# Designing a minibinder for a clostridial nucleotidyltransferase substrate binding protein-like protein

The target is a nucleotidyltransferase substrate binding protein-like protein from Clostridia.

Target sequence: MVYYRYKKERLNDKFNSAYDFLIKIREAVKLYCDMPNDVIARGMTGYFSDFTEYIIDICETYLVINDRYNTRLSGVDLVKSASKFGLMDEFLCDFMVKCIVLRNRFTHDYYKRDIAEKDIIEFCHSKMLYLDIFLETSNEFIKLKYKFNKA

Starting binder: NKIKLVLEFLRKALKVLYNSDDKDSDNFQALRVLVKQYLRYAKEREEKGDDSEETIKRFIKMAEALKKLIKKYASPETNEKFKEVFKEFMKEIN

Predicted structure:
Amino acid sequence: MVYYRYKKERLNDKFNSAYDFLIKIREAVKLYCDMPNDVIARGMTGYFSDFTEYIIDICETYLVINDRYNTRLSGVDLVKSASKFGLMDEFLCDFMVKCIVLRNRFTHDYYKRDIAEKDIIEFCHSKMLYLDIFLETSNEFIKLKYKFNKA
Amino acid sequence: NKIKLVLEFLRKALKVLYNSDDKDSDNFQALRVLVKQYLRYAKEREEKGDDSEETIKRFIKMAEALKKLIKKYASPETNEKFKEVFKEFMKEIN
């Protein structure tokens, strides 16, 4: 059942949570611009890292709903597969993949963490609109393809 | 019929973004990506003959989201031009 049919409430919960993290990133950007400091920078990168998990989860959800899910796919490959099956165009897909790669460098390449953190801060400062667009387009597109009764 | 109004709106919105003096900025590039994605969705629905009330309500929500993002991220001049396109669309679709 869960693998062949997705509950509306579960989908809404994913998007609501993703929007909440986007708000937290945006608030951290405002605070950092007003008074740069390491605590705000770490909070921002933490929220960004959590948000990338929602990028992957949303793409996975889309594939499950469309019976295209493959359990062997990595996070990057899940995003690419969701794009291949129409969730987003290649331009937005490349951007979402860059977000995941950047998160992976921050969390896994410990001797390059300072560089990844700097890149995350710059991304949050200048590229936040692309995260907004991903959530907005994926939310509306999935709901076009998988019609739900009223919320 | 109403899906054609959605397509016309999205084409006009894209034109506003391409005709902006700020057209090469990161924000305008991103907003054009958004509109192109919505345009692709509307073309797909038109091809499938889906102009159901539910589908049109979704595109109205997309238009409202686009209005909010343009207000937040686009120049004041572009926002004013878009307000006119949006007002016309909402009058025609309702």

Every structure and effect described here comes from comparing computer predictions, and none has been measured.

Candidate 1. Y38H replaces the binder's Tyr38, which sits in helix 2, hydrogen-bonds to the target's Glu136 and rests against its Thr137. Introduced into this binder, the substitution is a large predicted setback for binding. The model no longer settles on a reliable complex, so the smaller, more polar ring may be a poor fit here. The starting design remains the baseline, the best design so far.

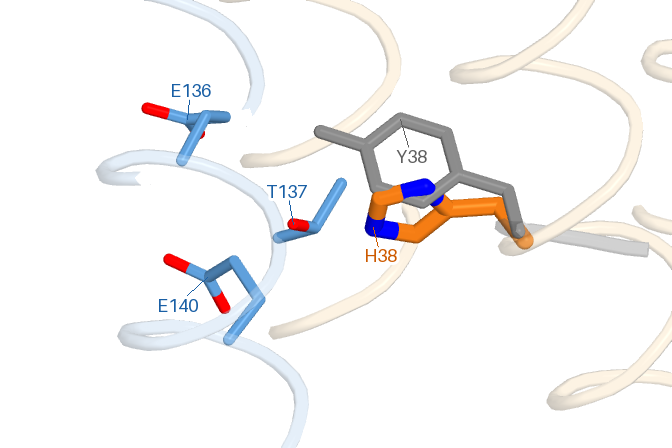
Y38H near the target's Glu136, Thr137 and Glu140, with the old side chain in gray, the new one in orange and target residues in blue. The close-ups each come from a single predicted structure, whose polar contacts are dashed; a bond that most other predictions lack is treated as absent in the text.

Candidate 2. Q37R changes a helix 2 glutamine that lies against the target's Met88, Asp89 and Thr137 and hydrogen-bonds to the Asp89 backbone. If it is introduced, binding is expected to weaken. Arginine bonds to the target's Leu87 backbone instead, while the binder's Arg40 and Tyr41 each lose a backbone hydrogen bond to the target. The longer side chain probably unsettles its neighbors.

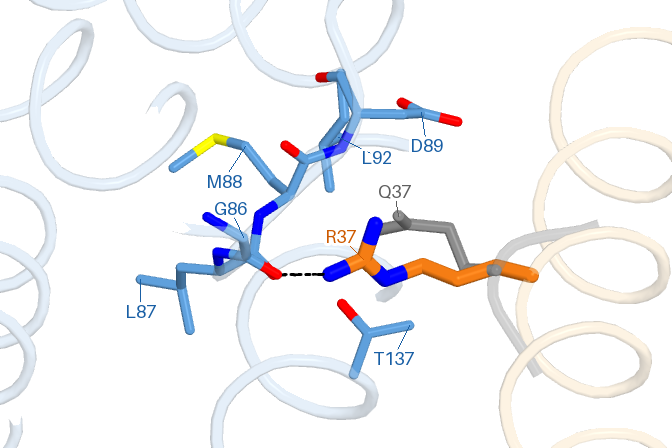
Q37R with target residues Gly86 through Asp89, Leu92 and Thr137.

Candidate 3. L31H puts histidine in place of a helix 2 leucine that leans on the target's Leu129. Predicted affinity following this substitution turns out lower. His31 only grazes Leu129, suggesting that a polar ring is a poor replacement in a hydrophobic contact between two leucines.

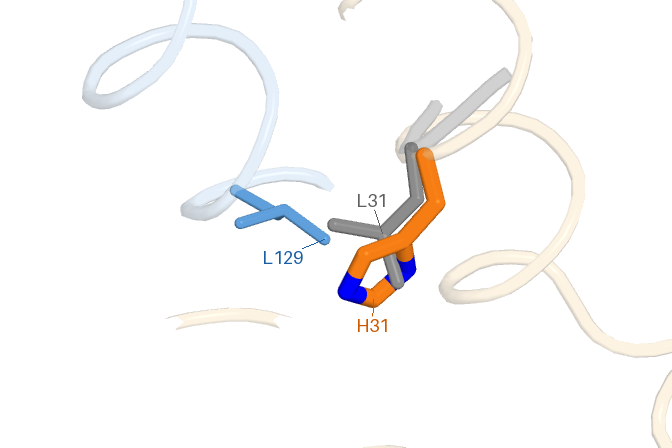
L31H beside the target's Leu129.

Candidate 4. R40K alters the helix 2 arginine that hydrogen-bonds to the backbone of Gly86, in a target loop. In this binder, the swap is a setback for modelled binding. Lys40 finds no lasting partner, and the binder's Tyr41 loses its bond to the target's Thr137 backbone. Positive charge alone seems insufficient without arginine's reach and multiple hydrogen-bond donors.

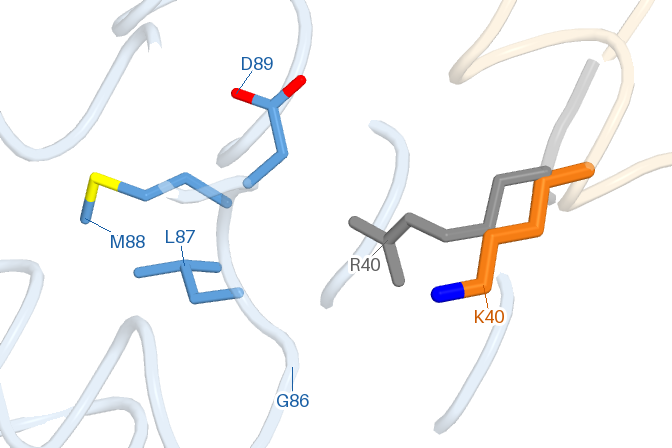
R40K beside the target loop from Gly86 to Asp89.

Candidate 5. R58Y replaces a helix 3 arginine that forms a salt bridge with the target's Glu140 and lies along its Leu144 and similarly charged Lys143. If tyrosine goes in, binding is predicted to weaken sharply. No dependable bound arrangement emerges. A rigid, neutral ring cannot form the salt bridge, which may explain the loss.

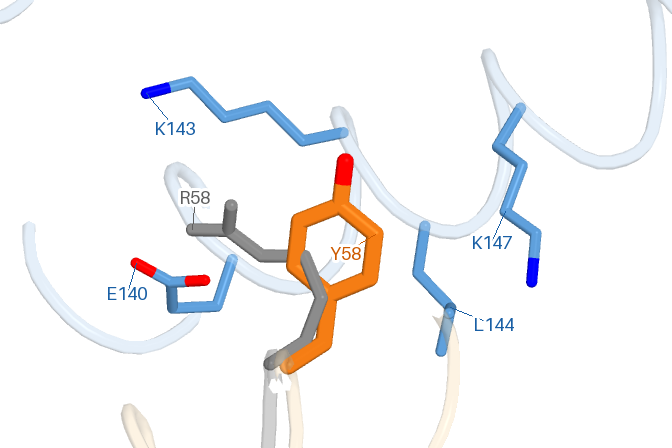
R58Y with the target's Glu140, Lys143, Leu144 and Lys147.

Candidate 6. M62R targets the binder's Met62, which nestles against the target's Glu140 and Leu144 from helix 3. Computed affinity after the change turns out far lower. The binder's placement becomes uncertain. Despite the nearby glutamate, this spot probably needs a nonpolar side chain to cover Leu144.

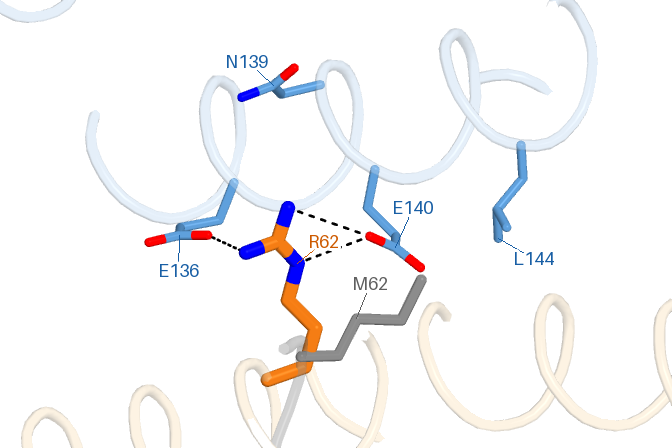
M62R with the target's Glu136, Asn139, Glu140 and Leu144.

Candidate 7. Y38F removes only the hydroxyl from the binder's Tyr38, the residue that bonds to the target's Glu136 and touches Thr137. Introduced here, it is a roughly neutral change for predicted binding. Phe38 keeps the Thr137 contact without the hydrogen bond. Together with the histidine result, this suggests that the six-membered aromatic ring matters more than the hydroxyl. The baseline keeps tyrosine.

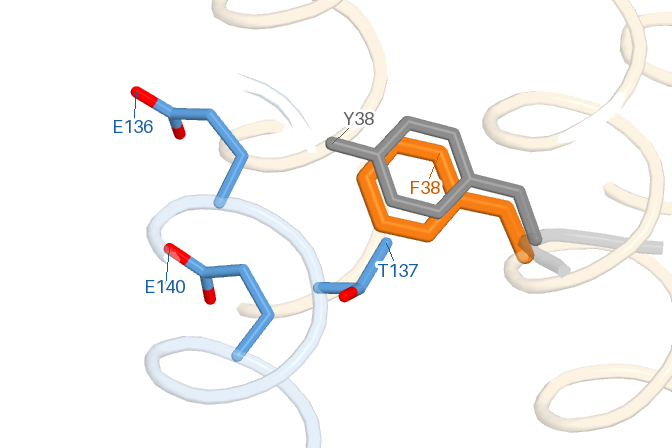
Y38F with the target's Glu136, Thr137 and Glu140.

Candidate 8. K72E reverses the charge of a helix 3 lysine that sits close to the target's positively charged Arg26. If it is introduced, binding is expected to stay about the same. Glu72 hardly reaches Arg26 and forms no salt bridge, so the original repulsion probably costs little. The substitution is not kept.

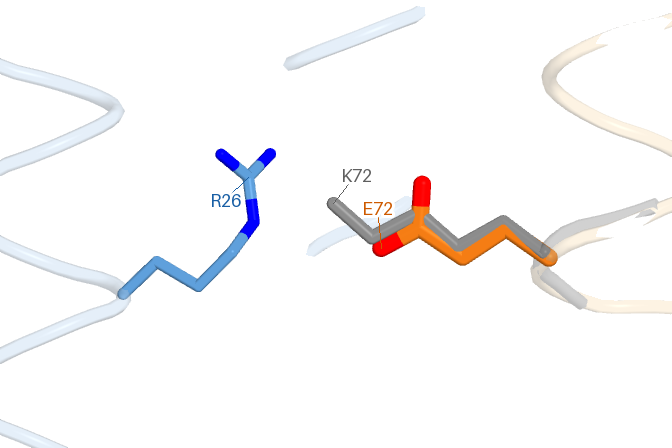
K72E near the target's Arg26.

Candidate 9. D50H changes an aspartate in the loop between binder helices 2 and 3, where it forms a salt bridge with the target's Lys147. Modelled affinity following the substitution turns out lower. His50 makes no persistent contact. The binder's Arg45 gains a hydrogen bond to the target's Leu144 backbone, but that apparently cannot replace the charge pair.

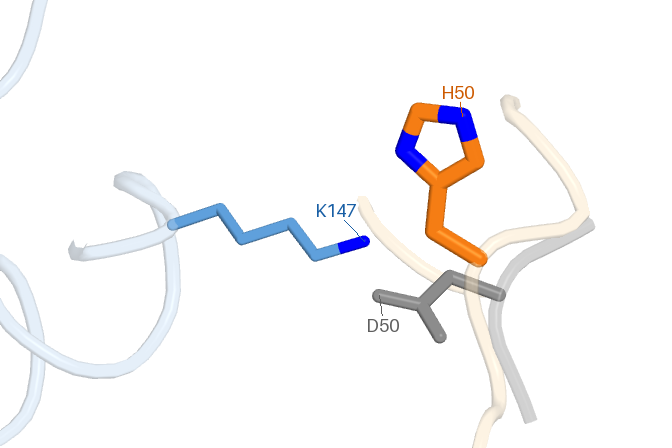
D50H near the target's Lys147.

Candidate 10. R58L puts leucine at the binder position that pairs with the target's Glu140 and touches Lys143 and Leu144. Introduced into this binder, it is a major setback for predicted binding. Leu58 still touches Lys143 and Leu144, but the salt bridge is gone, as is the binder's Tyr41 bond to the target's Thr137 backbone. With tyrosine also faring badly, the pairing with Glu140 looks like arginine's key contribution.

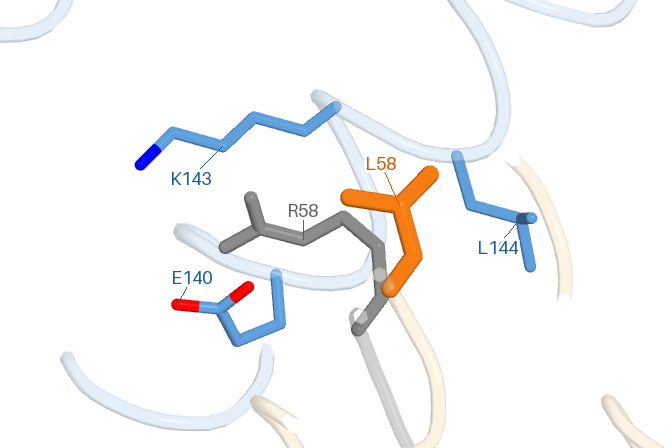
R58L with the target's Glu140, Lys143 and Leu144.

Candidate 11. R40S shortens the binder side chain that bonds to the target's Gly86 backbone. If serine is introduced, the model expects binding to weaken. Like lysine, it holds no stable contact, and the binder's Tyr41 again loses its bond to the target's Thr137. Serine is probably too short to reach the loop.

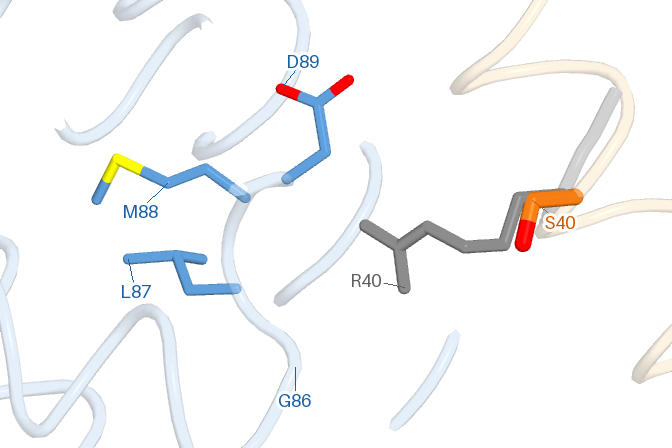
R40S beside the target loop from Gly86 to Asp89.

Candidate 12. K61F replaces a helix 3 lysine that only brushes the target's Glu140. Predicted affinity with phenylalanine turns out lower. Phe61 is just as marginal a contact, so the contacts do not explain the drop. Losing a positive charge near an acidic residue is one possibility.

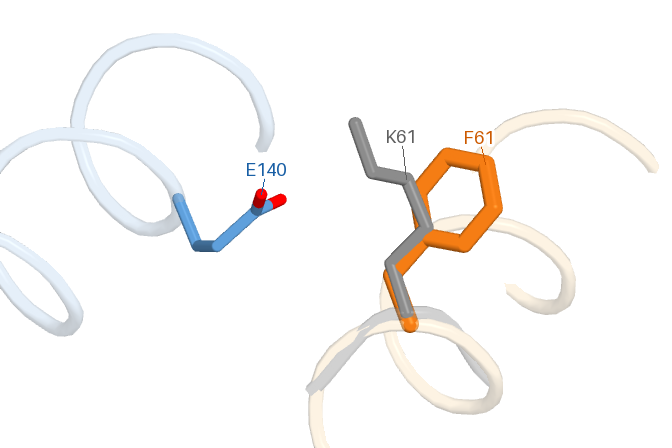
K61F near the target's Glu140.

Candidate 13. A65K lengthens a helix 3 alanine that sits against the target's Glu136. Introduced into this binder, it is a predicted improvement for binding. Lys65 keeps that contact and adds a salt bridge to Glu136, which likely outweighs the loss of a hydrogen bond between the binder's Tyr73 and the target's Asp132. The design with A65K becomes the baseline.

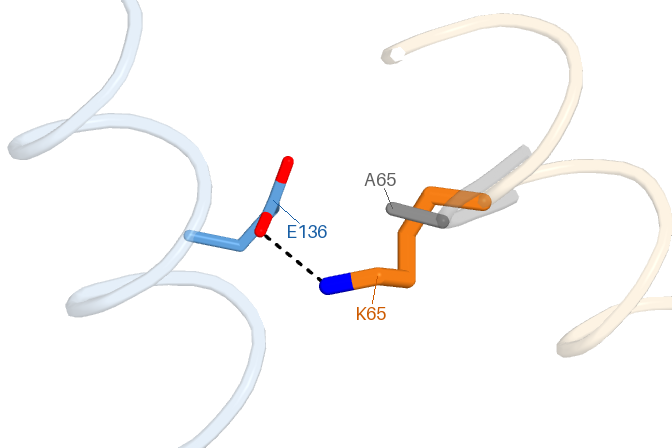
A65K beside the target's Glu136.

Candidate 14. R45E reverses the charge of a helix 2 arginine that rests on the target's Leu144. If it is added to the new baseline, binding is predicted to weaken. Glu45 still touches Leu144, and the binder's Tyr73 regains its bond to the target's Asp132, so the contacts offer no clear cause. Arg45 stays.

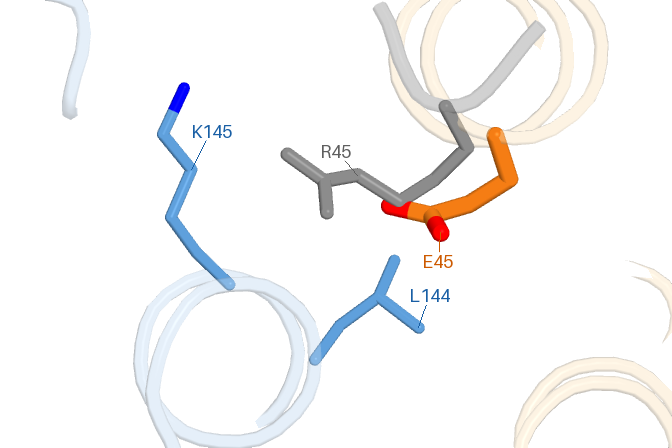
R45E with the target's Leu144 and Lys145.

Candidate 15. L31F enlarges the binder leucine that meets the target's Leu129. Computed affinity following the substitution turns out lower. Phe31 keeps that contact, but farther along the helix the binder's Gln37 and Tyr41 both lose touch with the target's Thr137. The ring may shift how the helix sits. Since histidine also falls short, leucine's shape seems to matter along with its hydrophobicity.

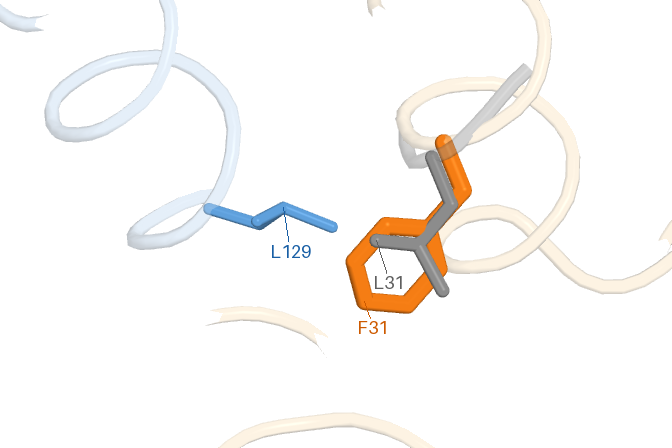
L31F beside the target's Leu129.

Candidate 16. Y41K replaces a helix 2 tyrosine that hydrogen-bonds to the backbones of the target's Leu87 and Thr137 and touches Thr137, Phe141 and Leu144. In this binder, the substitution is a large improvement for predicted binding. Lys41 bonds to the target's Gly86 backbone while still lying against Phe141 and Leu144. The binder's Gln37 now reaches the target's Leu92 and Phe141, and its Val33 reaches the target's Tyr130, though the binder's Gln29 and Arg45 each lose a contact. A slimmer, flexible side chain probably lets helix 2 settle more snugly. Y41K joins A65K in the baseline.

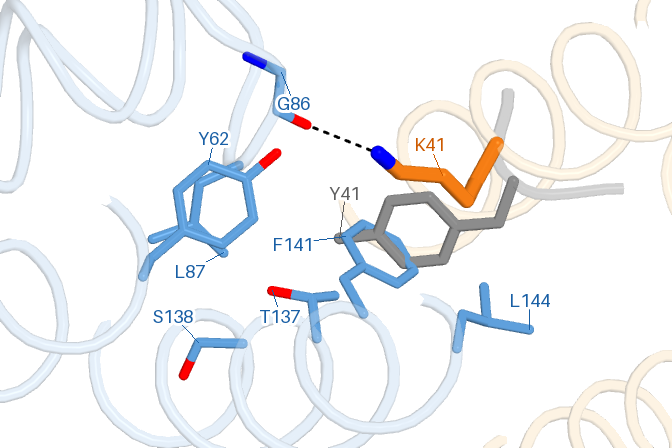
Y41K with the target's Tyr62, Gly86, Leu87, Thr137, Ser138, Phe141 and Leu144.

Candidate 17. Y38F is tried on this baseline, where the binder's Tyr38 lies against the target's Thr137 and Phe141. If it is introduced, binding is expected to stay about the same. Phe38 preserves both contacts, again suggesting that the ring does the work. The substitution is not carried forward.

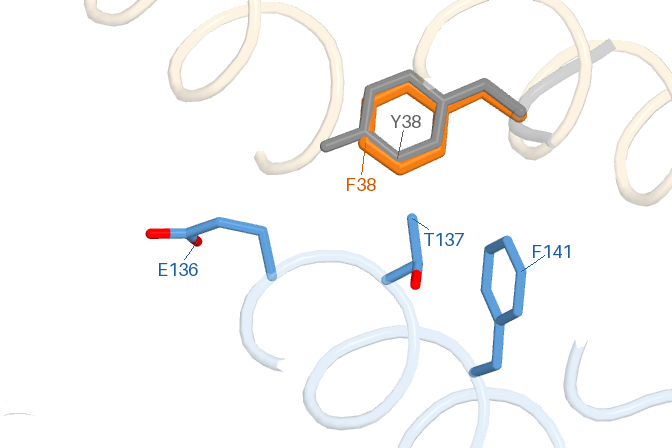
Y38F with the target's Glu136, Thr137 and Phe141.

The best design overall is candidate 16, carrying A65K and Y41K. It is predicted to bind far better than the starting design, and its interface is modelled with confidence.

Final binder: NKIKLVLEFLRKALKVLYNSDDKDSDNFQALRVLVKQYLRKAKEREEKGDDSEETIKRFIKMAEKLKKLIKKYASPETNEKFKEVFKEFMKEIN

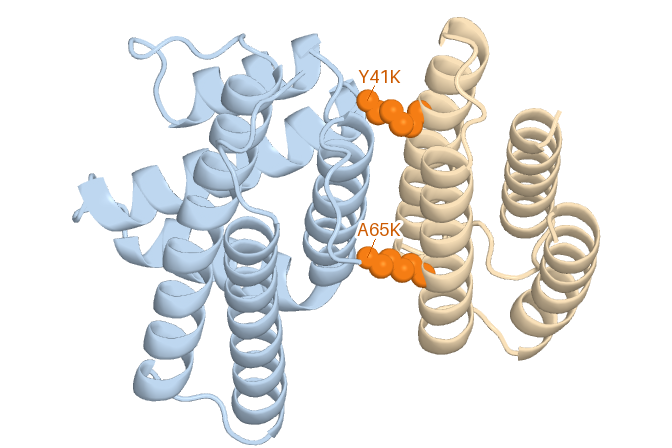
The final complex, with the target in pale blue, the binder in pale orange and the side chains that differ from the start as orange spheres.

The predictions favor a binder that covers the target's Leu129, Thr137, Phe141 and Leu144 with well-fitted side chains. That means leucine at binder position 31, tyrosine or phenylalanine at 38, and methionine at 62. Around these, they favor complementary charges: the binder's Arg58 for the target's Glu140, Lys65 for Glu136, and Asp50 for Lys147. The target loop from Gly86 to Asp89 is best served by backbone hydrogen bonds from the binder's Gln37, Arg40 and a slender Lys41.

The changes predicted to cost most are removing the binder's Arg58, putting arginine at 62 and putting histidine at 38. The predictions also argue against rings at 31, arginine at 37, shorter side chains at 40, glutamate at 45, histidine at 50 and phenylalanine at 61. A nearby opposite charge is no guarantee of a gain, as positions 62 and 72 show. Added charge looks most useful where it reaches its partner and preserves the existing packing.